User: The target is the RHS repeat protein from Escherichia coli.

Target sequence: MLARHSPAGRVEKFEYNAAHGQLSRYTAADGAEWQYCYDERGLPVSLVSPQGEETRLAYTPQGLLSGIFRQDERRLGIEYDHHNRPETLTDVMGREHHTEYSGHDLPVKMRGPSGQSVRLQWQQHHKLSGIERAGTGAEGFRYDRHGNLLAWTDGNGVV

Starting binder sequence: MYTEKQKEILKRLENLKNKVDSISDDISEEERKQRIRMAFIEELISILDSEDEDDDEINDMMDEVLIAINLAQAEMGDPDALERLKEVLKALQ

Computed backbone of the complex, before any changes:
């Protein structure tokens, strides 16, 4: 693409790779530069900040984001079920967070690494209608006809 | 009801939605997909960079990351994704 005009050399610059016309370097008006690399599928696999920090991205064979890495350390891992929905997330501490889905691709249960769980309930038009956390009881939500939250019950019985 | 970290993440997700909504209709579908993917990845990296080492904050962050991933996948292939983002944001407020 093109550089945009600016005063006194503060010009945004956009450079693109020849293979696919994808943005490979962006220079902000203040001179900060971001750099981007892509794999043969056109998926971004490397982003370099103005400070020189590289973030590396990994993907499944289906092209779904599966990992984010800094300095070869995993910041986020994502594993998918056979319907390509995120099933297991791995945090920066290496701990696993698990998610189960309804037949409408909505998350209905999340379980953390210590075994704590949250159940989500959904109603009409995919509205979140309840959250149930272990040890604190169920939270309920009600909505008006415009989708605005009217009321909820927290896990301590307060409305 | 939300921690300060949760509020920050929700604001970032709302800003991401606004960036996606502002993408011009005059570009190809392939270029639109690339812009959406890049915008999502950059915002996800920003969310992950805002975490600290507190286990409770990491757990809260992972819930929001899961929501963001589902919304990004929906934006790339599901015309109802905007409605799901609105419902999530309303329910979490």
């Amino acid at each position: 693409m093109l550089a945009r005009h600016s005063p006194a050399g503060r010009v945004e610059k956009f450079e693109y790779n020849a293979a696919h016309g994808q943005l490979s370097r962006y220079t902000a008006a203040d001179g900060a530069e971001w750099q981007y690399c892509y794999d043969e599928r056109g998926l971004p696999v490397s982003l370099v900040s103005p400070q020189g920090e590289e973030t590396r991205l990994a993907y499944t064979p289906q092209g779904l984001l599966s990992g984010i890495f800094r300095q070869d350390e995993r910041r986020l891992g994502i594993e998918y079920d056979h319907h390509n929905r995120p099933e297991t997330l791995t945090d920066v501490m290496g701990r696993e967070h698990h998610t189960e889905y309804s037949g409408h691709d909505l998350p209905v249960k999340m379980r953390g690494p210590s075994g704590q769980s949250v159940r989500l309930q959904w109603q009409q038009h995919h509205k979140l209608s309840g959250i149930e956390r272990a040890g604190t009881g169920a939270e309920g939500f009600r909505y008006d006809r415009h989708g605005n939250l009217l009321a909820w019950t927290d896990g301590n019985g307060v409305v | 009801m939300y921690t300060e970290k949760q509020k920050e993440i929700l604001k970032r997700l709302e800003n991401l939605k606004n960036k996606v909504d502002s993408i011009s209709d005059d570009i190809s579908e392939e270029e639109r997909k690339q812009r959406i993917r890049m915008a999502f990845i950059e915002e996800l990296i920003s969310i992950l960079d805002s975490e600290d080492e507190d286990d409770d904050e990491i757990n809260d962050m992972m819930d929001e990351v899961l929501i963001a991933i589902n919304l990004a996948q929906a934006e790339m292939g599901d015309p109802d994704a905007l409605e799901r983002l609105k419902e999530v944001l309303k329910a979490l407020q």

Every structure and effect discussed here comes from computer prediction, not measurement.

Would the binder bind better or worse after D49Q and M62L?

Model: Far worse, by prediction. In the parent sequence, Asp49 forms a salt bridge with target Arg70, and Met62 nestles against target Leu76, Leu89, Asp91 and His97. The mutant has no reliable pose, and either the lost charge or the shorter, branched leucine could be responsible.

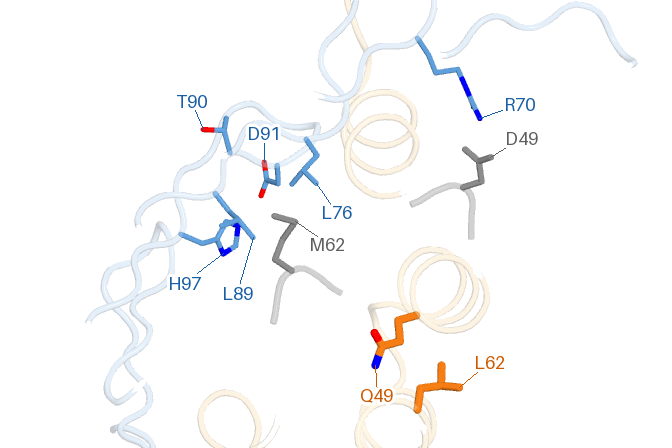
D49Q and M62L near target Arg70, Leu76 and His97, with old side chains gray, new ones orange and target residues blue. The close-ups each come from a single predicted structure, whose polar contacts are dashed; the discussion ignores those that don't recur across predictions.

User: Does binding survive M62W and L66M intact?

Model: Yes, predicted binding is about the same, so the parent sequence stays. The contacts don't explain this: Trp62 only grazes target His97, and Met66 gives up leucine's hold on target Pro86, Leu89 and Thr99.

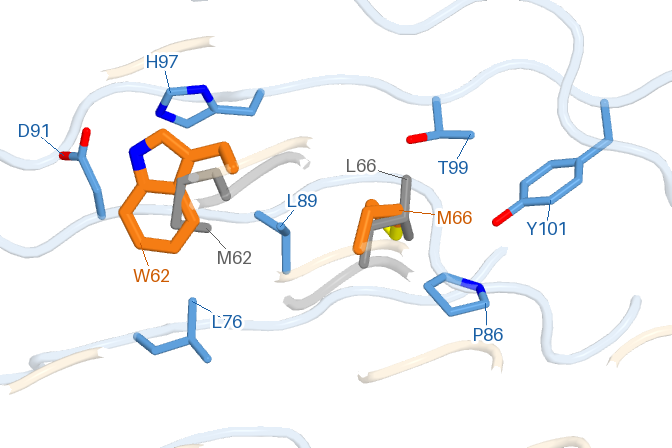
M62W and L66M near target Pro86, Leu89 and His97.

User: What are E57D and E87Q likely to do to binding?

Model: Likely enhance it, and both swaps carry forward. Position 57 has no steady contact either way. Glu87 only brushes target His126 and Lys127, whereas neutral Gln87 rests on target Trp122 and hydrogen-bonds to the Leu128 backbone, making it the more plausible contributor.

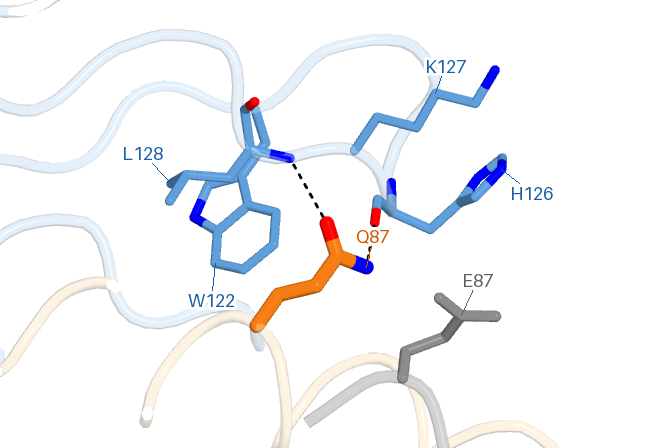
E87Q near target Trp122 and Leu128.

User: Do R37K, D49S, L66V and A91W make this a better binder?

Model: No, a far worse one in the model, with no dependable pose. The swaps disturb Arg37's packing on target Leu43 and Pro44, the Asp49 salt bridge, Leu66's hydrophobic contacts and Ala91's spot beside target Ile131. No single swap can be blamed.

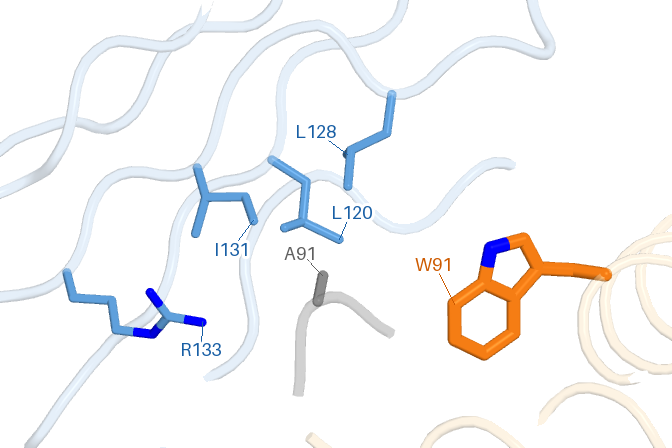
A91W near target Ile131 and Arg133.

User: Does the mutant with I45W and L66V represent an improvement?

Model: No, a large predicted regression, again without a trustworthy pose. Tryptophan may be too bulky where Ile45 meets target Thr55. Valine at 66, shared with the previous mutant, is also suspect, being shorter and less suited to a helix than leucine.

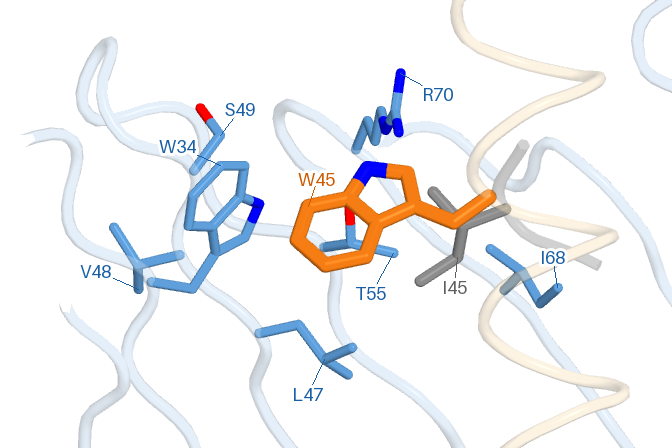
I45W near target Leu47, Thr55 and Ile68.

User: Would binding be better or worse after N59D and K90L?

Model: Better, the model suggests, and this becomes the parent sequence. Asn59's hydrogen bond to target Arg95 becomes a salt bridge, which may outweigh Asp59's proximity to the like-charged target Asp91. Leu90 just brushes target Arg133, where lysine has no steady contact.

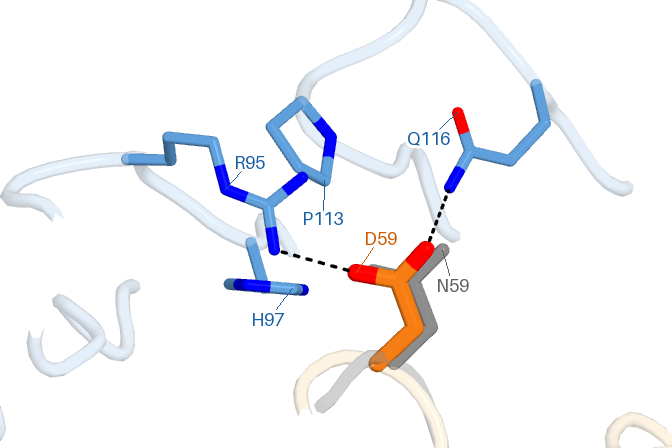
N59D near target Arg95 and His97.

User: Does binding survive D49T and A91I intact?

Model: No, it is predicted to weaken sharply. Thr49 still touches target Arg70 but cannot form the salt bridge. Ile91 keeps alanine's contact with target Leu120 and adds Met110, but loses the backbone hydrogen bond to Arg133.

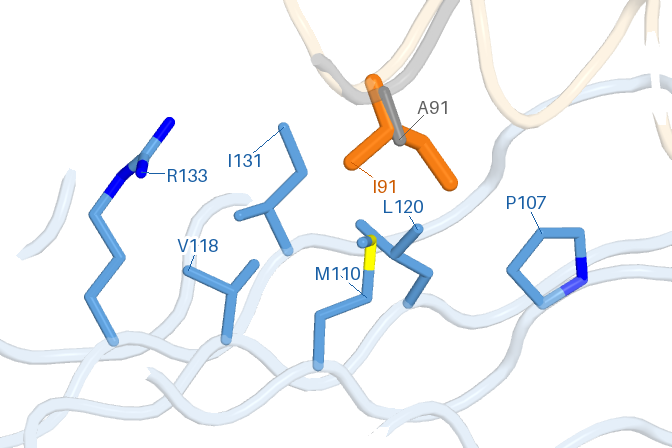
A91I near target Met110, Leu120 and Arg133.

User: What are D57E and V65P likely to do?

Model: Likely diminish binding. Position 57 remains out of contact. Val65 touches target Leu76 and Leu89, while Pro65 keeps only Leu89 and the binder shifts. Proline probably distorts the binder's third helix.

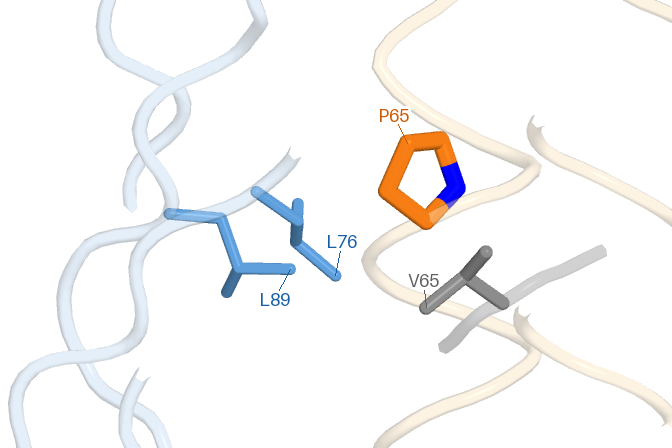
V65P near target Leu76 and Leu89.

User: Do Q34Y and R84H make it a better binder?

Model: No, a worse one, as modelled. Position 34 trades target Gln22 for packing and a hydrogen bond with target Tyr38. Position 84 leaves target Arg85 and Tyr101 for His126. The new contacts apparently don't repay the old ones.

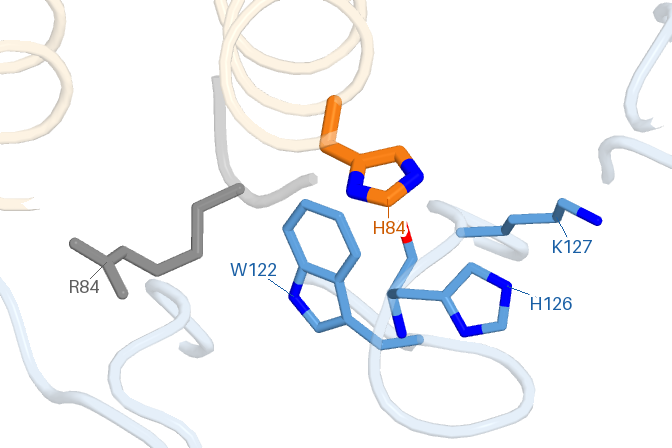
R84H near target Trp122 and His126.

User: Is the mutant with M62F and I69L an improvement?

Model: No, a computed regression. The binder shifts, losing Met62's contacts and Ile69's packing on target Ile78 and Pro86, and neither replacement finds a steady partner. Since the earlier tryptophan mutant holds level, bulk at 62 is an incomplete explanation.

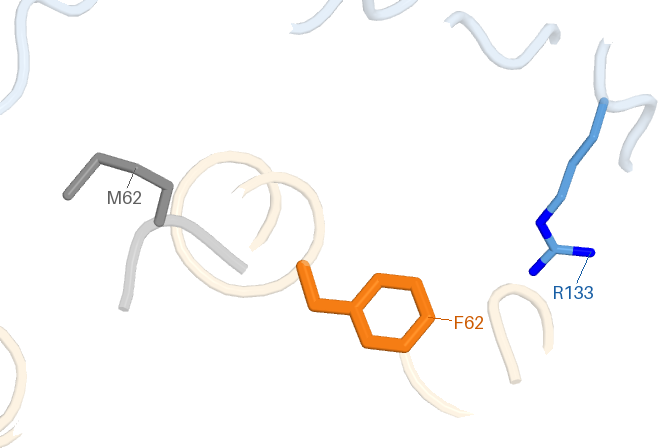
M62F, with target Arg133 drawn.

User: Would it bind better or worse after D59N and V65Y?

Model: Worse, according to the prediction. Asn59 gives up the salt bridge to target Arg95. Tyr65 reaches target His98, Thr99 and Met110, even hydrogen-bonding to Thr99, but the pose moves and binder Ile58 loses its packing. The large ring may win its contacts by displacing the helix.

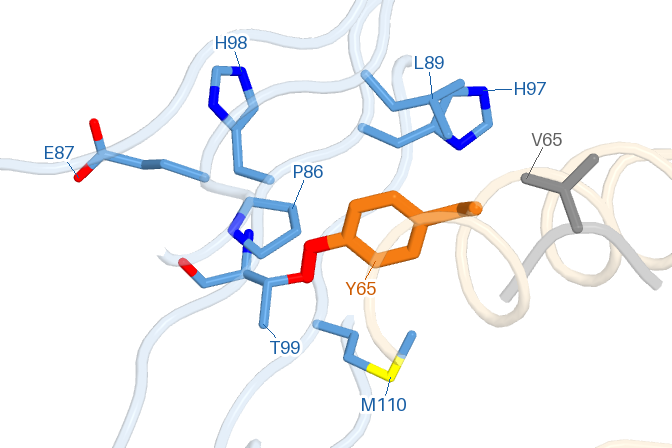
V65Y near target Leu89, Thr99 and Met110.

User: Does binding survive Q73L and Q87E intact?

Model: No, modelled binding weakens. Leucine's side chain cannot make Gln73's hydrogen bond to the backbone of target Asn84. Glu87 gains a hydrogen bond to the backbone of target Leu128 but loses glutamine's packing on Pro107 and Trp122.

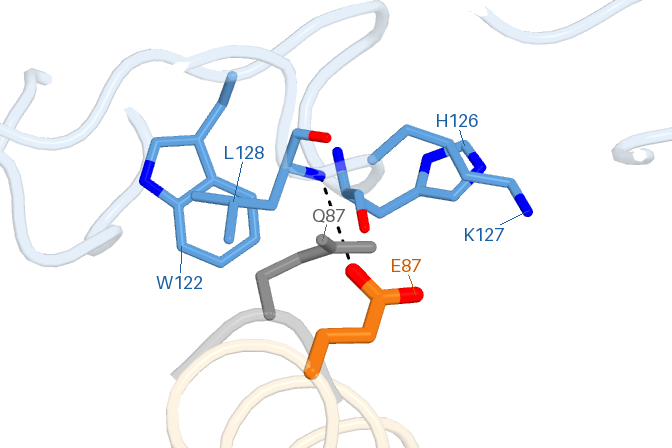
Q87E near target Trp122 and Leu128.

User: What are E83W and Q93E likely to do?

Model: Likely reduce binding. Position 83 goes from grazing target Leu106 to resting on His126. Position 93 turns its packing on target Arg133 into a salt bridge, but sits near target Glu139, whose repulsion may offset the gain.

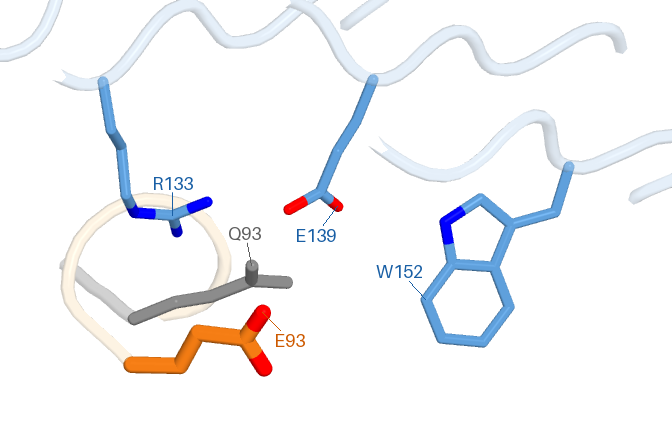
Q93E near target Arg133 and Glu139.

User: Do L48F and I58A make it a better binder?

Model: No, a much worse one by prediction. Leu48 lies against target Ile68, Arg75 and Leu76, with a backbone hydrogen bond to Arg75; Phe48 retains only Leu76. Ala58 loses isoleucine's contacts with target Asp91 and Met93. The pose shifts, perhaps because one replacement is too large and the other too small.

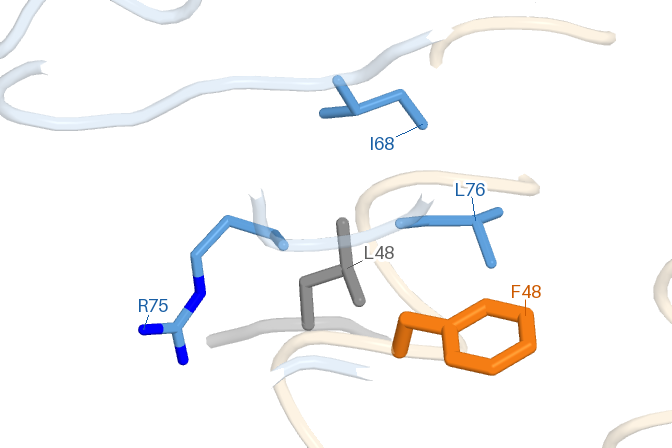
L48F near target Ile68, Arg75 and Leu76.

User: Does the mutant with D49E and I58M improve on the parent sequence?

Model: No, it is a predicted step back. Glu49 preserves the salt bridge with target Arg70, while Met58 keeps target Asp91 and exchanges Met93 for Val92. Such modest changes don't clearly explain the decline, though both side chains are more flexible.

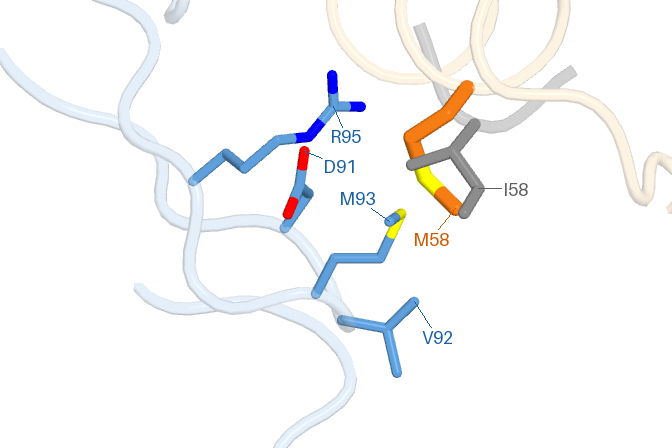
I58M near target Asp91, Val92 and Met93.

User: Would it bind better or worse after D55E, V65A, A68V and Q93N?

Model: Better, in the model, and all four swaps are kept. The longer Glu55 settles against target Met93 and Arg95, which aspartate only skims. Ala65 and Asn93 make lighter contact than their predecessors, and position 68 has no steady partner either way. Binder Ile69 also gains target Leu89. The credit can't be assigned to one swap.

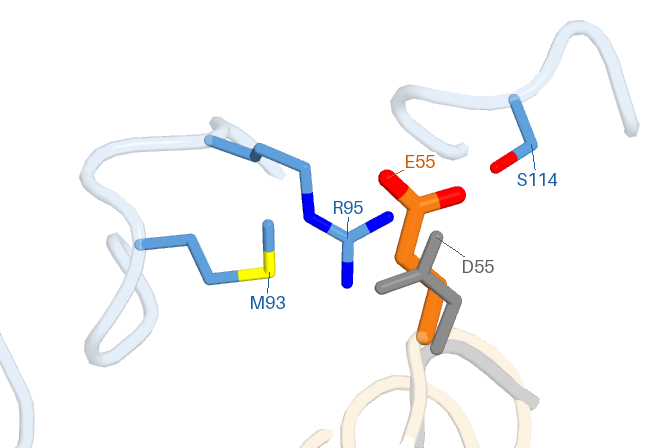
D55E near target Met93 and Arg95.

User: Does binding survive N70R and Q73V intact?

Model: No, it is expected to weaken. Where Asn70 only grazes target Pro86, Arg70 of the binder packs on Pro86 and Tyr101 and hydrogen-bonds to the Asp105 backbone. But Val73 loses the hydrogen bond to target Asn84, a loss shared with the earlier Leu73 mutant and a plausible cause.

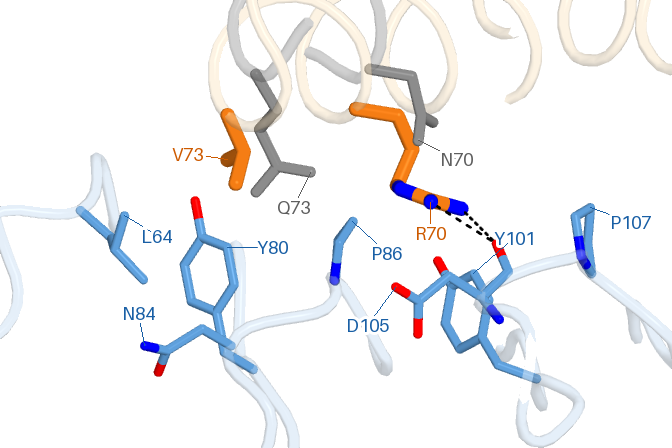
N70R and Q73V near target Asn84, Pro86 and Tyr101.

User: Which design comes out best?

Model: The one carrying D55E, E57D, N59D, V65A, A68V, E87Q, K90L and Q93N. It has a confidently modelled interface and is predicted to bind far better than the start.

Final sequence: MYTEKQKEILKRLENLKNKVDSISDDISEEERKQRIRMAFIEELISILDSEDEDEDDIDDMMDEALIVINLAQAEMGDPDALERLKQVLLALN

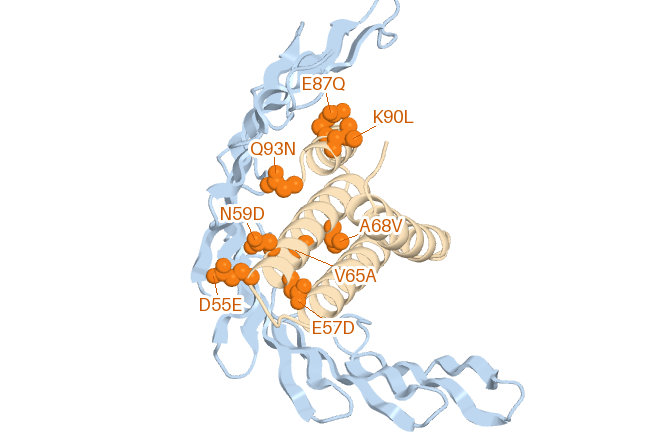
The final complex, with the target pale blue, the binder pale orange and side chains that differ from the start as orange spheres.

User: What does this target want from a binder?

Model: The predictions favor medium-sized hydrophobic side chains along the target's strands: binder Ile45, Leu48, Ile58, Leu66 and Ile69, plus Met62, although a mutant with Trp62 and Met66 holds level. Positions 65 and 91 fare best with alanine.

Among polar contacts, they favor binder Asp49 facing target Arg70, Glu55 and Asp59 facing target Arg95, Gln73 bonding to the backbone of target Asn84, and Gln87 against target Trp122.

They disfavor mutants that drop the charge at 49 or the hydrogen bond at 73, add bulk at 45, 48 or 91, or place proline or tyrosine at 65 or valine at 66. Extra contacts alone don't ensure better predicted binding, and because the swaps come in groups, each single-position preference remains an inference.